The starting design is an antibody Fv set against a largely helical stretch of EzrA, the septation ring formation regulator of Canibacter oris.

Target: MEKLNEFLQEYDNEALSAELQELQERYTDLRRIERDTVKYSASKRMLSQIRAELDTVAASLQRIERELALRERQAVLV

Starting design: VH: EVQLVESGGGLVQPGGSLRLSCAASGFFIKFSYIHWVRQAPGKGLEWVGAINTRRGTTNYADSVKGRFTISADTSKNTAYLQMNSLRAEDTAVYYCARQSLEPLSRALDYWGQGTLVTVSS VL: DIQMTQSPSSLSASVGDRVTITCRASQVINKQLAWYQQKPGKAPKLLIYAASILQSGVPSRFSGSGSGTDFTLTISSLQPEDFATYYCQQGKSYPLTFGQGTKVEIK

Predicted complex (target, then binder):
């Protein structure tokens, strides 16, 4: 966990923001597929797989958002 | 249980063509980068190319650019490597692999078992 | 292109030994470095990603360190199942590139 957060510190705001956008788009697509699967398929296995991927993407989004927020706080203090 | 299974390898003459398949299960290739990596007999690993299946964009090693094409059929959860104008130096075991979900790492966290392509007269 | 150079190309070691393998990138790759284990006739297996983060299911005797251009894979106490070939791989830029491999053999 701490090593994963330290990995992100190696990158500038432009790289982190580009990755954040990519993950946000992926999250939106997965949520649409989850909704369609609930409505039209009801496959428990498919929903479980979609929701596991949503959890992974959400965790990555939070890590990047946290890092960018920390940088913004430190910029204000200077 | 993430799994990748390659198929389509075999013996082919120089100048010939072959299409490899990479069938995925346990994840959606639609939201993944799928990579092809090859290993000549007794040699190391060489990256061949990748596809971002969500965007449809591809990248290739210079050694195969113009001859190889990576594609995906998301409805079959399968990626493909079309190999044209094959040469003896293309002889290798071909692996497909999934790119890790860790942002920016570009590690390959799951690999198929490989399929052998032999290019020989 | 970014070249990856491993050292040594091969080594002999006994069960219980501490084994160290190094990998050098021709350009700065920050921490975009992965380590793989490959046994004969098998696909590579991811051990470490982001230079130092252990892949799920990989024993804790494996560790990675480094940033920038110089990286190290360490096996703290070599086990019989660890005799294999090890590869590093940079993830900074396409083409993705691998080191030439390090074969770890029983002494």

All structures and binding effects here come from computation, not measurement. Numbering is sequential along each chain, and residues without a VH or VL label belong to the target.

In CDR-H1, VH Phe28 lies against Met46, Gln49, Ile50 and Glu53, and VH Phe31 against Arg26, Asp29, Leu30 and Ile33. In CDR-H2, VH Arg54 and VH Arg55 form salt bridges with Glu22 and Glu25. CDR-H3 reaches from Phe7 and Tyr11 to Ile64, while VL covers the N-terminal region.

## Design 1: VL position 50

The VL A50L variant is predicted to gain a great deal of affinity. In CDR-L2, VL Ala50 rests on Phe7, whereas the leucine only grazes Tyr11. The pose shifts: VH Phe31 reaches Ile50, VH Tyr33 hydrogen-bonds to Glu22, and VH Lys30 leaves the like-charged Arg32, although VH Phe28 loses its backbone bond to Glu53. The benefit probably comes from this repositioning, since the leucine itself touches so little. This design becomes the reference.

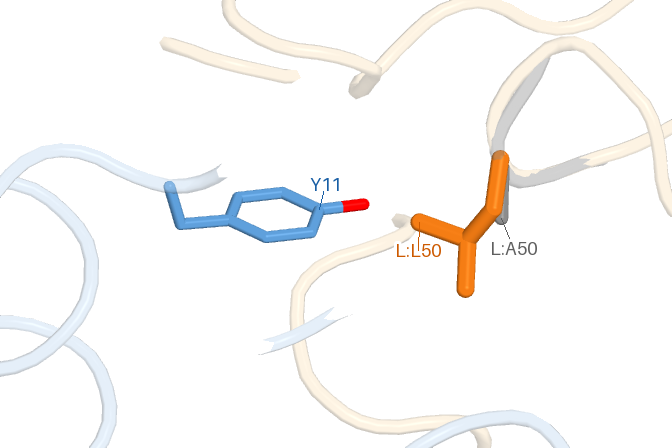
VL A50L near Tyr11, with the old binder laid onto the new pose, the old side chain gray, the new one orange and target residues blue. Here and below, any dashes link polar atoms that lie close in one sampled model; the text counts only contacts that most of the models share.

## Design 2: Across the VH loops

For VH F31P, Y33W, R55Y and L104P together, the computed verdict is strongly unfavorable. No reliable pose emerges. In the reference, VH Phe31 covers Leu30, Ile33 and Ile50, VH Tyr33 bonds to Glu22, VH Arg55 pairs with Glu25 and Asp29, and the VH Leu104 backbone bonds to Glu19. Proline has no amide hydrogen to donate and tyrosine cannot form a salt bridge, so several causes are plausible. The edits are dropped.

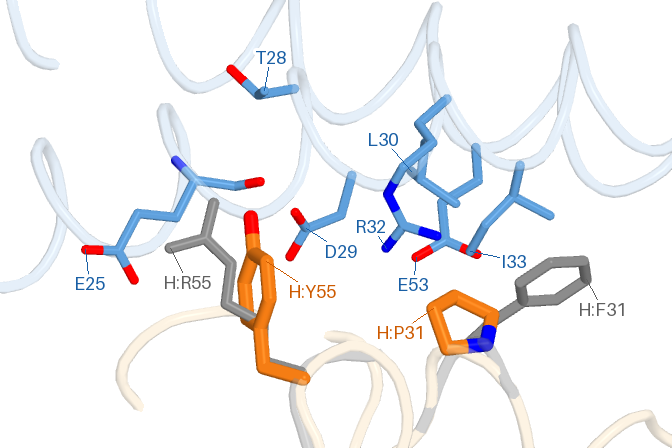
VH F31P and R55Y laid onto the earlier pose, near Glu25, Asp29, Leu30 and Ile33.

## Design 3: VH position 52

The VH N52Y edit severely compromises predicted affinity. The CDR-H2 asparagine has no lasting contact, while the tyrosine lies against Glu22 and hydrogen-bonds to it. However, the pose moves, drawing VH Phe28 off Arg45 and Met46 and returning VH Lys30 to the vicinity of Arg32. The new bond may not repay that rearrangement, and the reference stands.

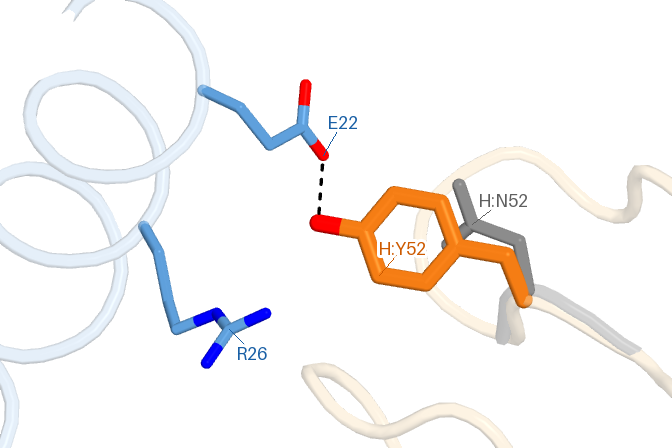
VH N52Y beside Glu22 and Arg26, with the old binder laid onto the new pose.

## Design 4: VH positions 52 and 108

In models of the complex, the variant with VH N52Y and L108F binds far less favorably than the reference. VH Tyr52 again bonds to Glu22, and the pose again shifts, taking VH Phe31 off Ile50. Neither leucine nor phenylalanine at VH 108, in CDR-H3, engages the target steadily. The second edit offers no evident rescue, and neither is kept.

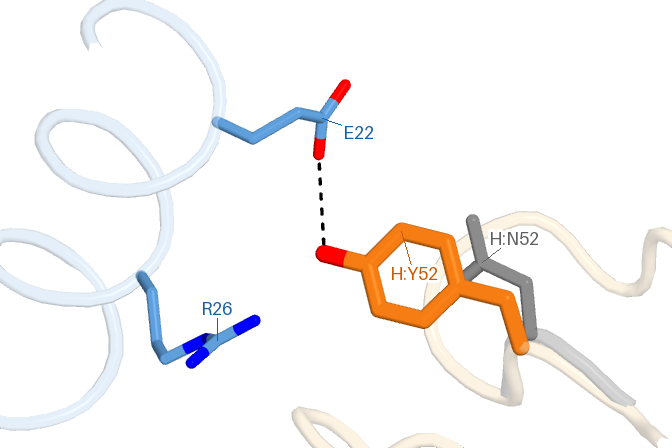
VH N52Y near Glu22 and Arg26, with the old binder superposed on the new pose.

## Design 5: CDR-H2, CDR-H3 and CDR-L1

With VH N52Y, L101Q and S105V and VL K31S, the target is expected to be held more tightly. In a shifted pose, VH Tyr52 hydrogen-bonds to both Glu22 and Arg26. VH Gln101 meets Thr56, where the leucine only brushed Arg26 and Glu53. VH Val105 puts a nonpolar surface against Phe7, which the serine did not steadily touch. VL Ser31 replaces the lysine's packing and its salt bridge to Glu10 with a hydrogen bond to that residue.

The tyrosine's value thus seems to depend on its surroundings, though no single edit can take the credit. All four enter the reference.

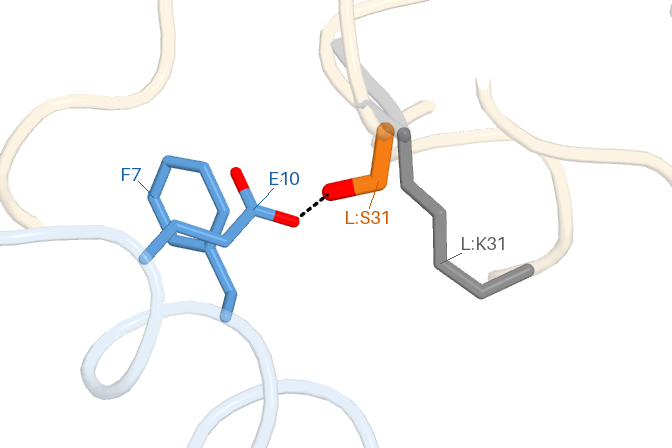
VL K31S beside Phe7 and Glu10, with the old binder laid onto the new pose.

## Design 6: VH position 57

Modeling suggests that, with VH T57I, the binder retains about the same affinity. Neither side chain at this CDR-H2 position makes steady contact, so the added hydrophobic surface presumably has nothing to meet. The threonine stays.

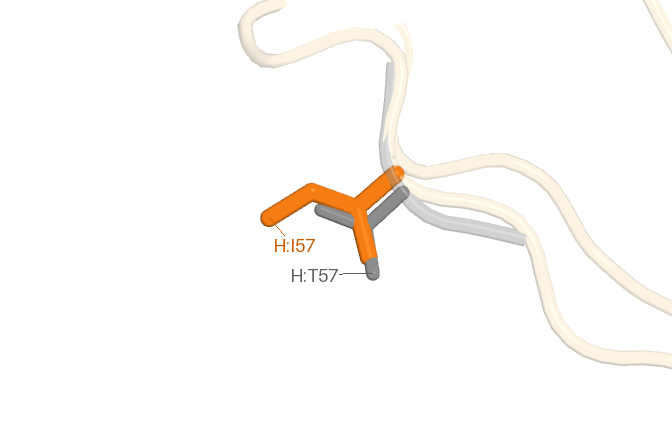
VH T57I, with no target residue close enough to be drawn.

## Design 7: CDR-H1 and the VL loops

The variant with VH F27T and F28L and VL N30Q and S52T is predicted to roughly match the reference in affinity. VH Thr27 hydrogen-bonds to Glu53, which the phenylalanine scarcely reached. VH Leu28 keeps the backbone bond to Glu53 but gives up the ring's packing on Leu30, Met46, Gln49 and Ile50. VL Gln30 lies against Glu10 as the asparagine did, and VL Thr52 settles more fully on Lys3. Gains and losses may cancel, and nothing is carried forward.

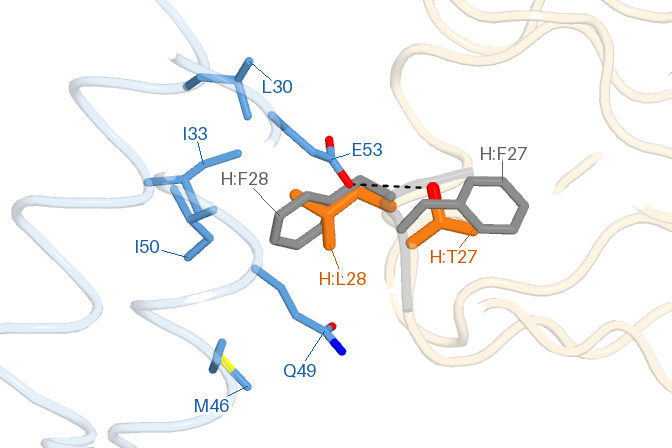
VH F28L and F27T near Leu30, Met46, Gln49, Ile50 and Glu53.

## Design 8: VH positions 28 and 53

For VH F28L with T53V, the computed verdict is favorable. The leucine again sheds most of the ring's contacts, keeping its backbone bond and packing at Glu53. VH 53, in CDR-H2, has no steady contact as threonine or valine. VL Ser31 gains a backbone bond to Glu10, but it does so in design 7 too, so the contacts leave the improvement unexplained. Both edits join the reference.

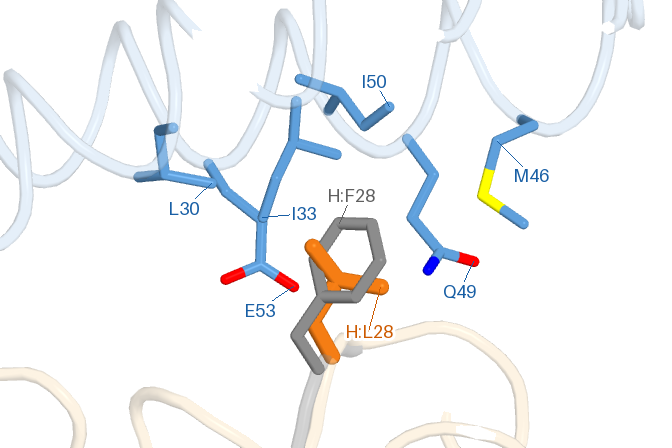
VH F28L among Leu30, Ile33, Met46, Gln49, Ile50 and Glu53.

## Design 9: VH position 57 again

On the updated reference, VH T57I leaves predicted affinity essentially intact. Again neither threonine nor isoleucine engages the target, which suggests that this position contributes little to recognition. The edit is not retained.

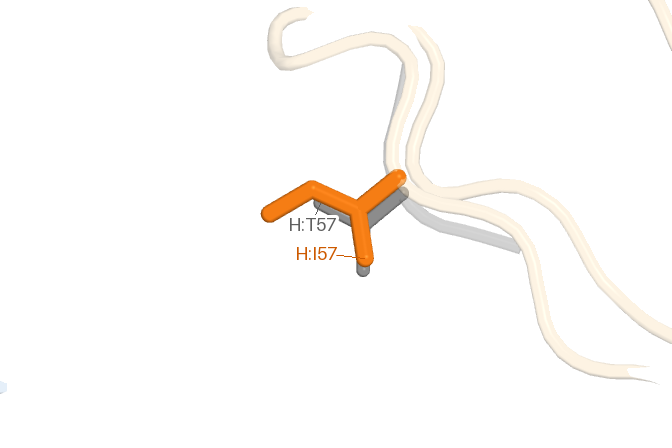
VH T57I, with no target residue near enough to appear.

## Design 10: CDR-H1, CDR-H3 and CDR-L2

In the modeled complex, the variant with VH L28H, E102A and L108F and VL L50A binds more favorably than the reference. VH His28 keeps the backbone bond to Glu53, adds a side-chain hydrogen bond to it, and contacts Ile33 and Ile50. A polar ring plausibly suits this border between acidic and hydrophobic surface.

VH Ala102 stays on Leu4 but forfeits the glutamate's salt bridge to Arg63, and VH 108 remains out of contact. VL Ala50 rests on Phe7, as the leucine does by this stage, so the larger residue appears dispensable here. Elsewhere, VH Pro103 trades Glu19 and Leu23 for Leu8. The four edits are adopted together, their separate effects unknown.

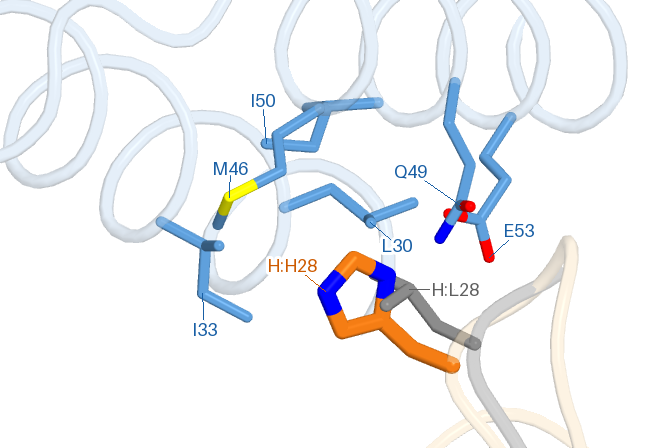
VH L28H among Leu30, Ile33, Met46, Gln49, Ile50 and Glu53.

## Design 11: VH position 105

With VH V105T, the target is expected to be held more weakly. Threonine resembles valine in shape and still touches Phe7, but it exchanges a methyl group for a hydroxyl. VH Pro103 also slips from Leu8 toward Glu19. The aromatic ring likely prefers a wholly nonpolar neighbor, and valine stays.

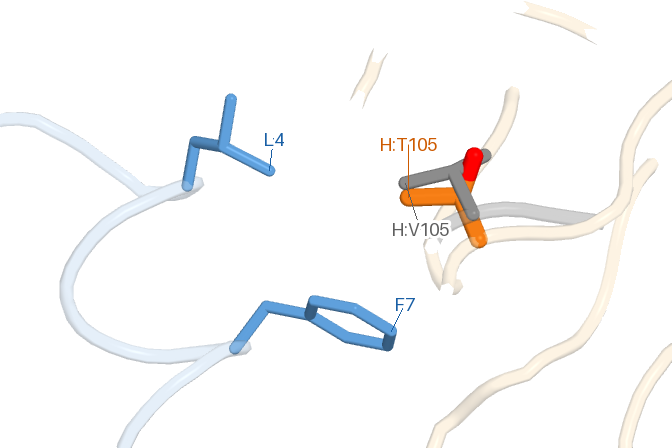
VH V105T beside Leu4 and Phe7.

## Design 12: VL position 30

Modeling indicates that VL N30Y leaves affinity about where it is. The tyrosine lies against Glu10, which the CDR-L1 asparagine only skims. Extra contact with a charged side chain seems to be worth little without a hydrogen bond, and the reference is unchanged.

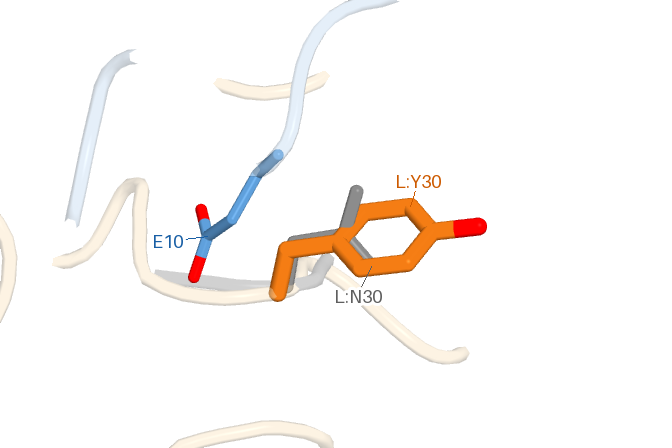
VL N30Y beside Glu10.

## Design 13: CDR-H2, CDR-H3 and CDR-L2

The variant with VH Y52L, R55I and V105W and VL I53F is predicted to lose much of its affinity. It cannot be placed on the target with confidence. Aliphatic residues cannot reproduce the hydrogen bonds of VH Tyr52 to Glu22 and Arg26, or the salt bridges of VH Arg55 to Glu22 and Glu25. Bulky rings may also crowd the places where VH Val105 meets Phe7 and VL Ile53 meets Met1, Lys3 and Leu4. The causes cannot be separated, and the set is discarded.

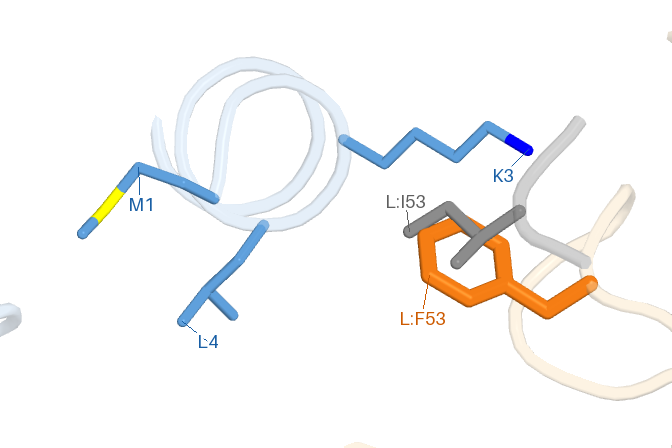
VL I53F beside Met1, Lys3 and Leu4.

## Design 14: VH position 101

For VH Q101K, the computed verdict is neutral. Lysine touches Thr56 as glutamine does, but brings a positive charge near Arg26. Meanwhile VH Lys30 moves away from Arg32, so one repulsion may simply replace another. Glutamine is kept.

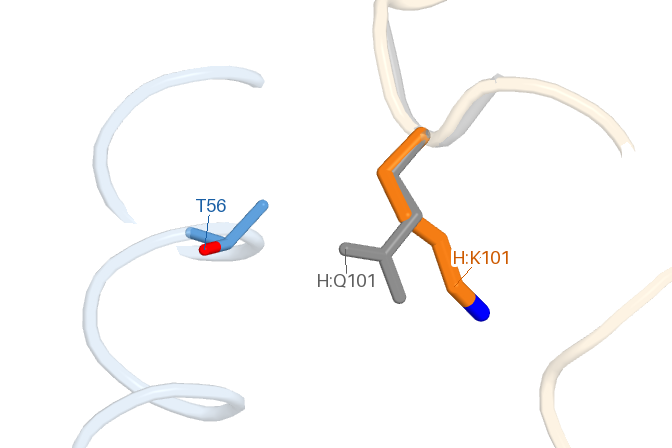
VH Q101K beside Thr56.

## Design 15: Both edges and the middle of the interface

Together, VH H28L, Y52N and V105S and VL S31N sharply reduce predicted affinity. VH Leu28 touches Ile50 but lacks the histidine's bonds to Glu53. VH Asn52 hardly reaches Glu22, losing the tyrosine's bonds there and at Arg26. VH Ser105 presents a polar group to Phe7, and VL Asn31 contacts Phe7 and Glu10 without the serine's hydrogen bonds. These combined losses probably outweigh a new bond from VH Gln101 to Glu53. The reference stands.

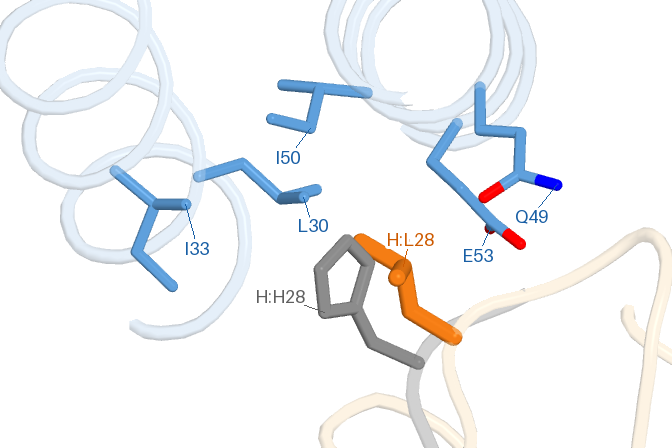
VH H28L near Leu30, Ile33, Gln49, Ile50 and Glu53.

## Design 16: CDR-H1 and VH position 104

In modeling, the variant with VH G26R, K30L, F31M and L104Y binds far less favorably than the reference. No dependable pose is found. The edits enlarge a glycine that skims Gln49, remove the salt bridge from VH Lys30 to Asp29, take the VH Phe31 ring off Leu30 and Ile33, and add bulk where VH Leu104 meets Tyr11 and Glu19. Any of these could disturb the fit, and none is kept.

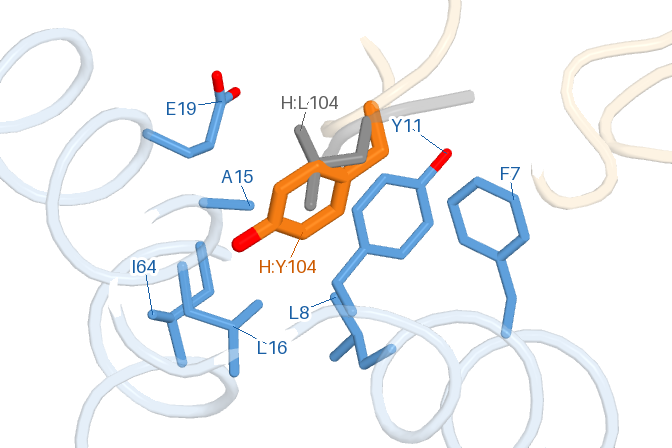
VH L104Y among Phe7, Leu8, Tyr11, Ala15, Leu16, Glu19 and Ile64.

## What the target asks of a binder

Design 10 is the best overall, with a confidently modeled interface and far stronger predicted binding than the start. It carries VH F28H, N52Y, T53V, L101Q, E102A, S105V and L108F, and VL K31S.

Final design: VH: EVQLVESGGGLVQPGGSLRLSCAASGFHIKFSYIHWVRQAPGKGLEWVGAIYVRRGTTNYADSVKGRFTISADTSKNTAYLQMNSLRAEDTAVYYCARQSQAPLVRAFDYWGQGTLVTVSS VL: DIQMTQSPSSLSASVGDRVTITCRASQVINSQLAWYQQKPGKAPKLLIYAASILQSGVPSRFSGSGSGTDFTLTISSLQPEDFATYYCQQGKSYPLTFGQGTKVEIK

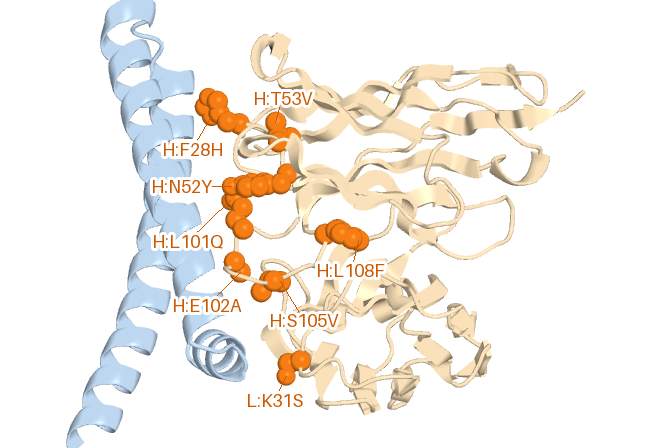
The final complex, with the target pale blue, the binder pale orange and side chains that differ from the start shown as orange spheres.

The predictions favor matching the target's chemistry patch by patch. The acidic stretch of Glu22, Glu25 and Asp29 takes positive charges from VH Arg54, VH Arg55 and VH Lys30. Hydrogen bonds come from VH His28 at Glu53, VL Ser31 at Glu10, and VH Tyr52 at Glu22 and Arg26, although the tyrosine is favored only alongside the other edits of design 5.

Nonpolar groups carry much of the rest: VH Phe31 on Leu30 and Ile33, VH Pro103 on Leu8 and Ile64, VH Leu104 on Tyr11, and VL Ile53 on Leu4. The clearest single preference is for nonpolar valine over threonine at VH 105, against Phe7.

The models argue against a hydroxyl at that position and, less specifically, against combined edits that replace VH Phe31, VH Arg55 or VH Leu104. Enlarging VH 57 or VL 30 brings no predicted return. A new contact is best judged with the whole pose in view, because the same side chain can fare very differently as the residues around it change.